# Fitting a nanobody to the helices of a bacterial regulator

A helical protein surface poses an awkward chemical problem. Its backbone hydrogen bonds are mostly spoken for, so a binder must work largely with side chains, covering the greasy ones without stranding their charged neighbors. The site considered here, on the bacterial organic hydroperoxide resistance transcriptional regulator, mixes both kinds.

The target sequence: MKTDERFIFLIGQARSRLFARLDQSLIDAAGITAAQARALYYLLTNDGCPTGDLSRALALDKSAATGLIDRLEDKGLVARRAVSSDRSSIGVFLTESGRNAARICLGVTKKLNDTLKEGLSREEIDVFSRVLKKIIRRVSI

The starting nanobody, with 114 residues: QVQLVETGGGLVQPGGSLRLSCTASGFTFSNYFATWYRQAPGKQRELVAVISINGGYTNYTDSVRGRFTISRDNTKNMVYLQMNSLKPEDTAVYYCNVNSLTSWGQGTQVTVSS

Numbering runs sequentially along each chain and follows no antibody scheme. Every structure and binding outcome below is computed, with none measured in the lab. Each mutant is built on and compared with the template, the leading design at that point. Mutations are always in the binder.

## 1. Asn54Lys and Asn99Phe

Carrying Asn54Lys and Asn99Phe, the binder is predicted to form a far weaker interaction than the template does. In the template, Asn54 in CDR2 grazes the target's Asp28 and Ala29, while the backbone of Asn99 in CDR3 hydrogen-bonds to the target's Ser97. The mutant cannot be placed reliably. A bulky ring may disturb that backbone bond, but the lysine could also be responsible.

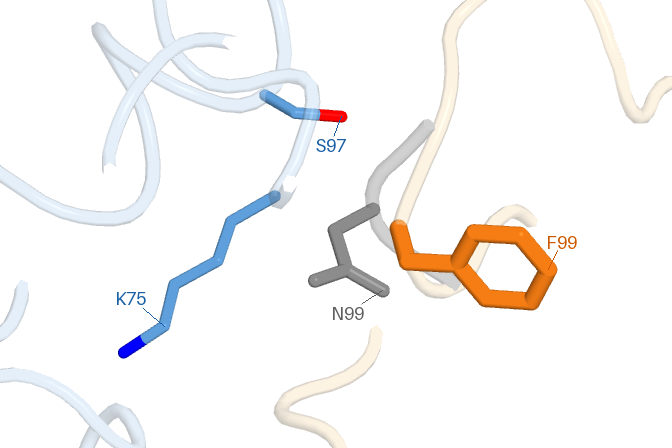
Asn99Phe near the target's Lys75 and Ser97, with the old side chain in gray, the new one in orange and target residues in blue. Dashes in these pictures mark polar contacts in a single prediction; the text counts only contacts that most of the models share.

## 2. Ile53Pro and Gly56Ala

Introducing Ile53Pro and Gly56Ala is expected to lower binding sharply. In CDR2, Ile53 rests against the target's Ala29 and Ala30 and shares a backbone-to-backbone hydrogen bond with Ala29. The backbone of Gly56 bonds to the target's Lys111. Proline has no amide hydrogen to donate and alanine is less flexible than glycine, so either might distort the loop. The mutant's position is uncertain.

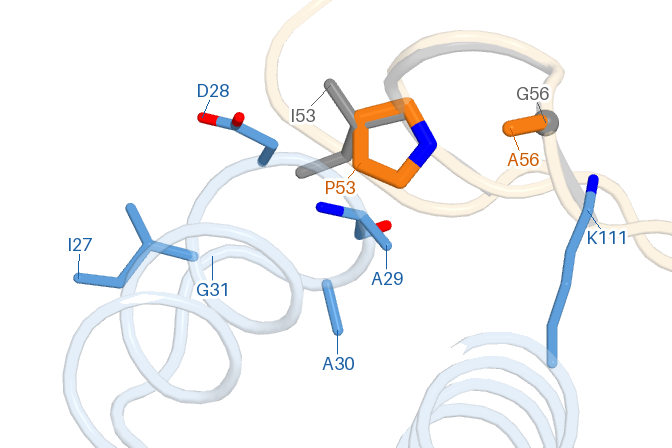
Ile53Pro and Gly56Ala laid onto the template's pose, near target residues including Ala29, Ala30 and Lys111.

## 3. Ile53Glu and Gly56Tyr

After Ile53Glu and Gly56Tyr, the predicted affinity is much lower, and no dependable binding arrangement emerges. Glutamate would bring a charge to the target's nonpolar Ala29 and Ala30, while tyrosine adds a large ring where glycine approached Lys111. Both are plausible liabilities. We keep the starting design.

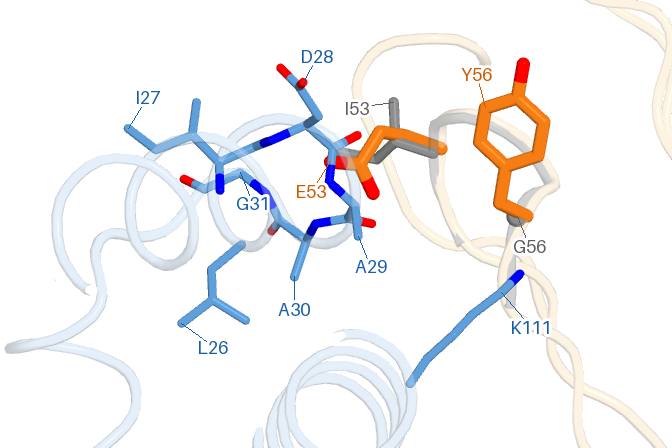
Ile53Glu and Gly56Tyr laid onto the template's pose, near target residues including Asp28, Ala29, Ala30 and Lys111.

## 4. Phe33Leu and Tyr57Phe

By the model's reckoning, the mutant with Phe33Leu and Tyr57Phe is a far stronger binder than the template. In CDR1, Phe33 lies against the target's Ser97, Asn100, Ala101 and Ile104. Leu33 keeps the last two and adds Ala30. In CDR2, Tyr57 meets the target's Arg103, Ile104 and Gly107, whereas Phe57 gives up Arg103 and reaches Ala29, Val108 and Lys111.

Elsewhere, the binder's Asn54 closes on Ala29, its Asn59 meets Arg103, and its Asn99 gains a hydrogen bond to the Ser97 backbone. A smaller side chain and a ring without a hydroxyl may let the nonpolar surfaces nest more closely, though their contributions cannot be separated. This pair becomes the template.

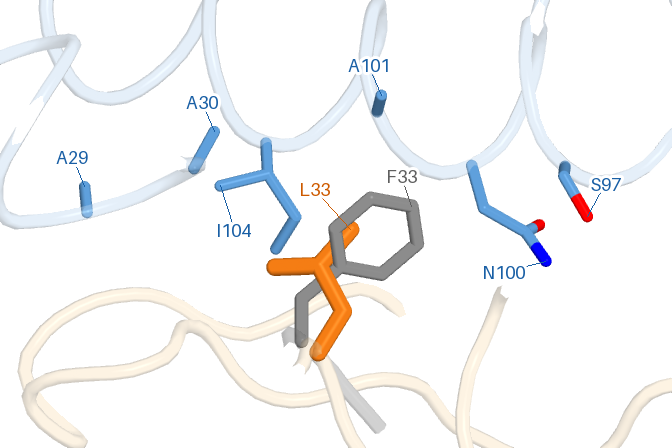
Phe33Leu among target residues including Ala30, Ser97, Asn100, Ala101 and Ile104.

## 5. Leu33Val and Ser52Tyr

Following Leu33Val and Ser52Tyr, the modelled complex is much less stable and has no trustworthy geometry. Valine may be too short to cover the target's Ala30, Ala101 and Ile104 as leucine does. Ser52, in CDR2, sits against the target's Ala29, where a tyrosine ring may not fit.

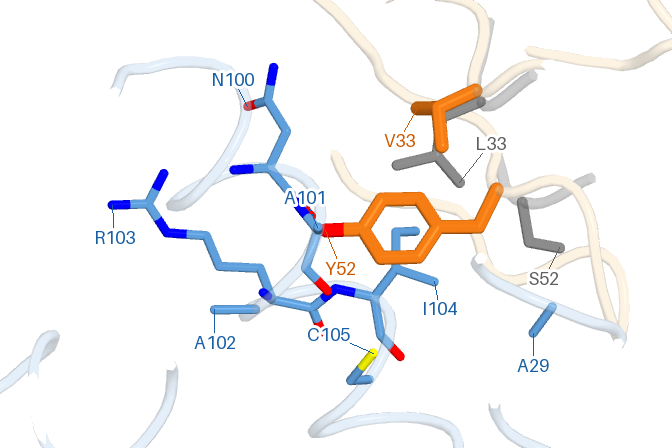
Leu33Val and Ser52Tyr laid onto the template's pose, near target residues including Ala29, Ala101 and Ile104.

## 6. Asn54Ile and Phe57Val

Carrying Asn54Ile and Phe57Val, the binder forms a predicted interaction that roughly matches the template's. Ile54 keeps the target's Asp28 but loses Ala29. Val57 lets go of Ala29 and Lys111 while retaining Ile104, Gly107 and Val108, and the binder's Gly55 backbone picks up a hydrogen bond to Lys111. Covering that nonpolar strip may matter more than having a ring, although the changes could be offsetting each other. The template stays.

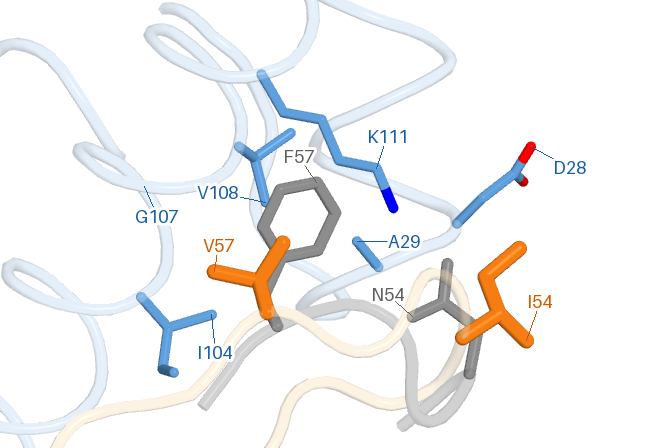
Phe57Val and Asn54Ile beside the target's Asp28, Ala29, Ile104, Gly107, Val108 and Lys111.

## 7. Ser52Tyr and Ile53Val

Introducing Ser52Tyr and Ile53Val is predicted to reduce binding severely, leaving the mutant without a clear seat on the target. The template's Ser52 and Ile53 both touch the target's Ala29. Tyrosine at 52 recurs from mutant 5, which suggests crowding, but shortening Ile53 could also loosen its hold on Ala29 and Ala30.

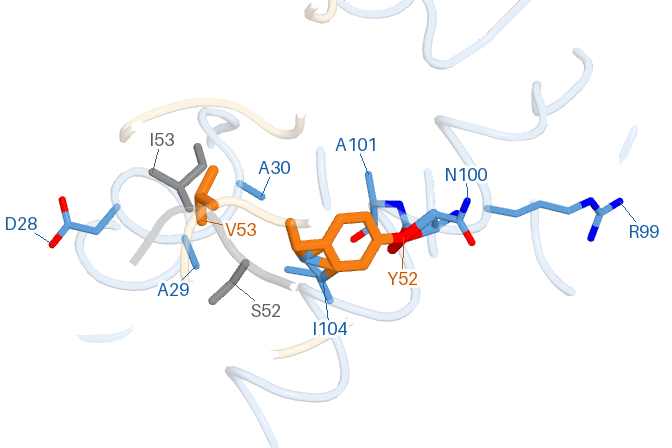
Ser52Tyr and Ile53Val near target residues including Ala29, Ala30, Asn100 and Ile104.

## 8. Thr58Ser and Ser100Thr

After Thr58Ser and Ser100Thr, the computed affinity is lower. Position 58 in CDR2 only skims the target's Ile104 with either side chain. In CDR3, Ser100 brushes the target's Lys75 and Ser97, and Thr100 brushes Lys75 and Gly76. The binder's Phe57 also loses Ala29, but mutant 6 gives up that contact at no net cost, so these shifts do not clearly explain the drop.

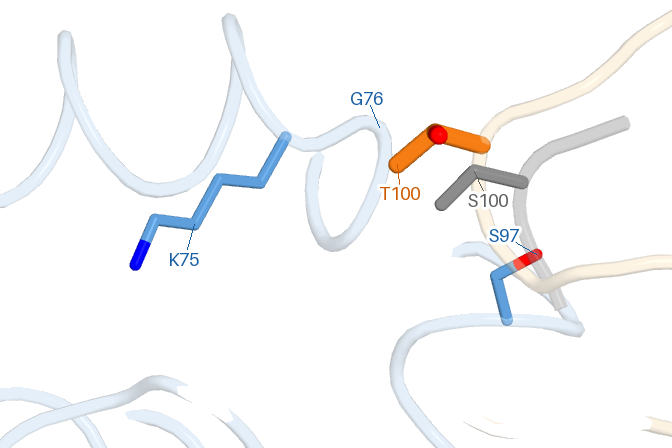
Ser100Thr beside the target's Lys75, Gly76 and Ser97.

## 9. Ile53Trp and Asn59Gln

The model rates the mutant with Ile53Trp and Asn59Gln a far weaker binder than the template and cannot dock it convincingly. Tryptophan may be too broad for isoleucine's place against the target's Ala29 and Ala30. Glutamine lengthens a CDR2 side chain that already reaches the target's Arg103, and could share the blame.

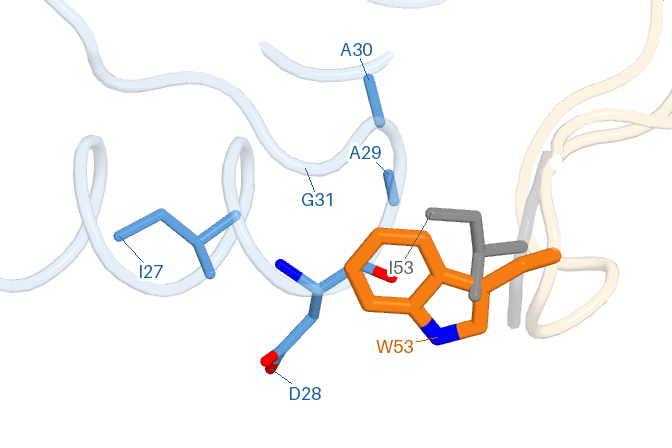
Ile53Trp laid onto the template's pose, beside target residues Ile27 through Gly31.

## 10. Ile53Leu and Asn54Tyr

Following Ile53Leu and Asn54Tyr, the complex is predicted to be far less stable. Leu53 preserves both the backbone bond to the target's Ala29 and the contacts with Ala29 and Ala30. Tyr54 only grazes Asp28, whereas Asn54 sits against both Asp28 and Ala29. The visible loss is at 54, but it seems small for so large a decline, and leucine is not cleared.

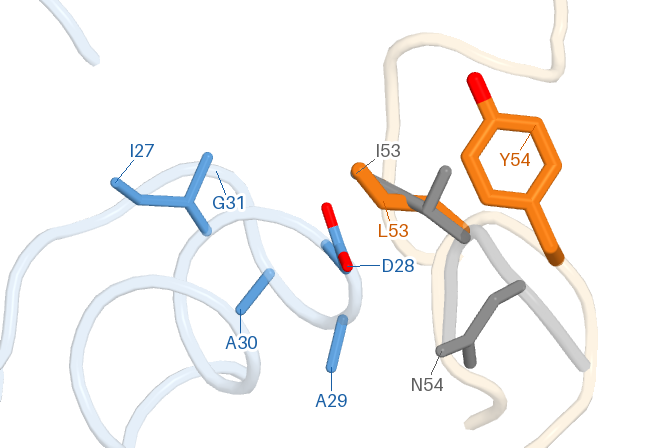
Ile53Leu and Asn54Tyr beside target residues Ile27 through Gly31.

## 11. Phe57Ile and Asn99Leu

Carrying Phe57Ile and Asn99Leu, the binder is expected to interact far more weakly than the template, and its placement is unresolved. Isoleucine resembles the valine tolerated in mutant 6 along the target's Ile104, Gly107 and Val108, so suspicion falls more on position 99. There, asparagine hydrogen-bonds to the target's Ser97 backbone and Asn100, and a leucine side chain can form no such bonds.

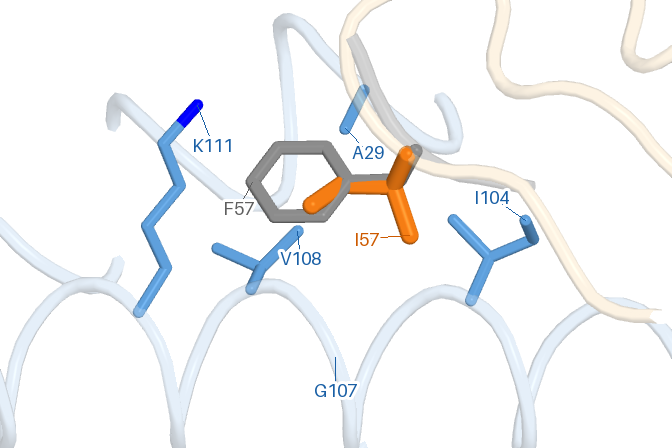
Phe57Ile beside the target's Ala29, Ile104, Gly107, Val108 and Lys111.

## 12. Tyr32Lys and Thr35Val

Introducing Tyr32Lys and Thr35Val raises predicted binding. Both lie in CDR1. Neither tyrosine nor lysine at 32 makes a lasting target contact, and valine at 35, like threonine, only brushes the target's Asn100. The gains appear nearby, where the binder's Leu33 now meets Asn100 and its Ser52 meets Ile104. This suggests an indirect adjustment of the fit, which cannot be assigned to either mutation. Both join the template.

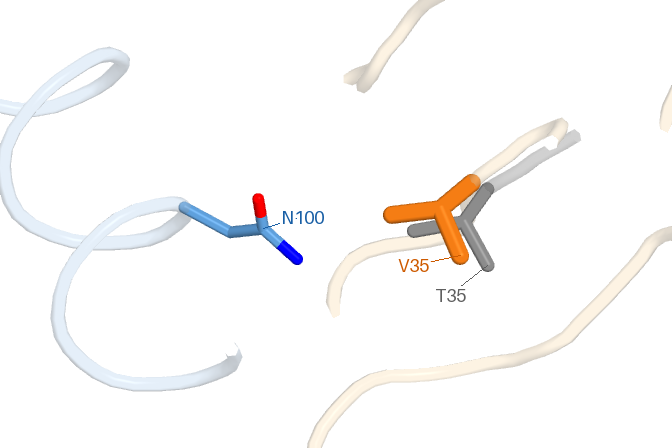
Thr35Val beside the target's Asn100.

## 13. Ser52Tyr and Phe57His

After Ser52Tyr and Phe57His, the modelled affinity is much lower, with no reliable structure for the complex. Ser52 now touches both Ala29 and Ile104 of the target, so tyrosine again seems likely to crowd it. Histidine would also put a polar ring where Phe57 covers the target's Ile104, Gly107, Val108 and Lys111.

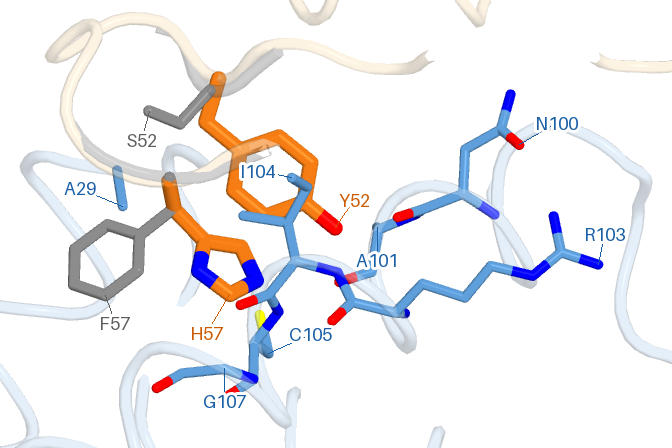
Phe57His and Ser52Tyr laid onto the template's pose, near target residues including Ala29, Ile104 and Gly107.

## 14. Ile51Val and Ser52Gln

In the model's estimate, the mutant with Ile51Val and Ser52Gln binds far more weakly than the template, and its orientation is in doubt. Ile51 in CDR2 has only a glancing contact with the target's Ile104. Glutamine, like tyrosine, is much larger than the serine tucked against Ala29 and Ile104. Size at 52 is the common thread, though that position is never changed alone.

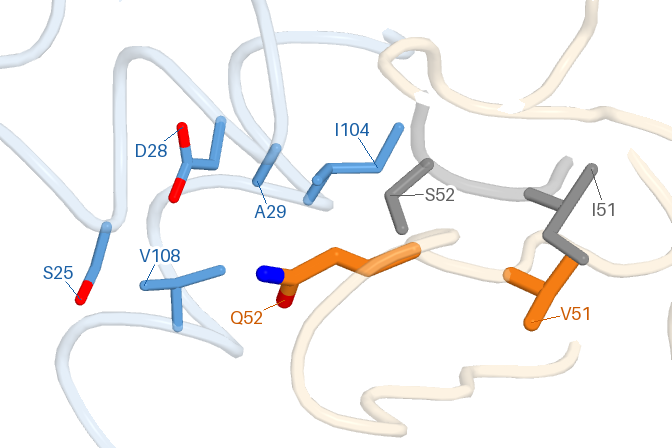
Ser52Gln and Ile51Val near target residues including Asp28, Ala29, Ile104 and Val108.

## 15. Leu33Phe and Phe57Tyr

Following Leu33Phe and Phe57Tyr, the predicted complex is less stable. These mutations undo mutant 4. Phe33 trades the target's Ala30 for Ser97, and Tyr57 keeps Ile104 and Gly107 but loses Val108 and Lys111. The binder's Gly56 regains its backbone bond to Lys111, but Ser52 leaves Ile104, Asn59 leaves Arg103, and Asn99 loses its bond to the Ser97 backbone. The reversal supports the idea that leucine and phenylalanine together allow a closer fit.

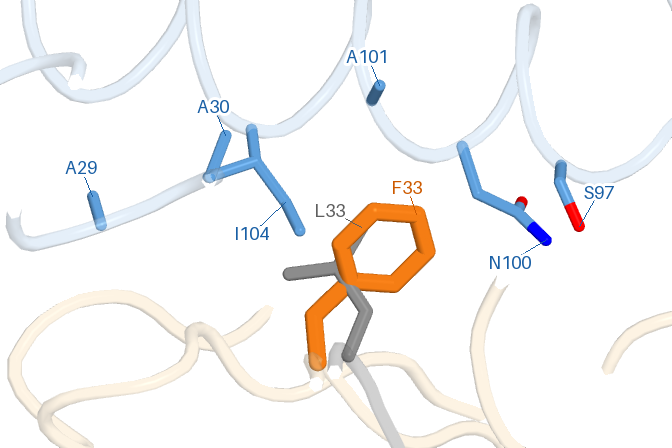
Leu33Phe among target residues including Ala30, Ser97, Asn100, Ala101 and Ile104.

## What this target wants

The best design is mutant 12, carrying Tyr32Lys, Phe33Leu, Thr35Val and Tyr57Phe. It is predicted to bind far better than the starting nanobody, with a confidently modelled interface.

Its sequence: QVQLVETGGGLVQPGGSLRLSCTASGFTFSNKLAVWYRQAPGKQRELVAVISINGGFTNYTDSVRGRFTISRDNTKNMVYLQMNSLKPEDTAVYYCNVNSLTSWGQGTQVTVSS

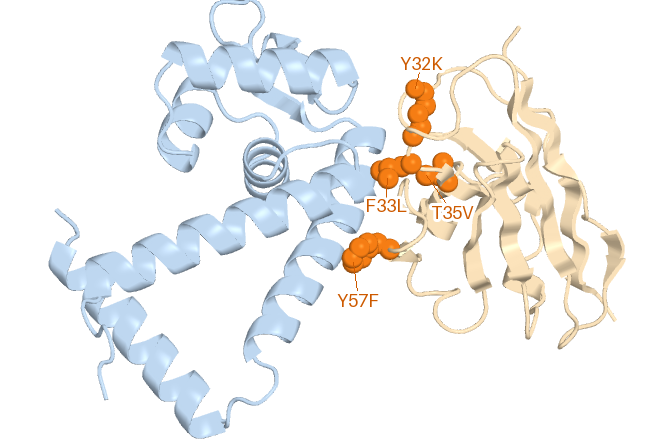
The final complex, with the target in pale blue, the binder in pale orange and side chains that differ from the start as orange spheres.

The predictions favor nonpolar cover for the target's Ala29, Ala30, Ala101, Ile104, Gly107 and Val108. On the binder, that means a medium-sized leucine at 33, valine at 50, isoleucine at 53 with its backbone bond to Ala29, and a hydrophobic residue at 57, where phenylalanine works and valine appears tolerable. Position 52 seems to need something as small as serine.

Around this core, the favored design keeps polar partners. The binder's Tyr37 and Asn99 hydrogen-bond to the target's Asn100, its Asn99 and Ser100 bond to Ser97, and its Asn54 and Asn59 lie against Asp28 and Arg103, respectively. Lys32 and Val35 appear to help indirectly as a pair.

The predictions argue against bulk at 52, replacing Ile53 or Gly56, hydrophobic side chains at 99, and pairing Phe33 with Tyr57. Because every mutant changes two residues, the warnings about single positions remain inferences.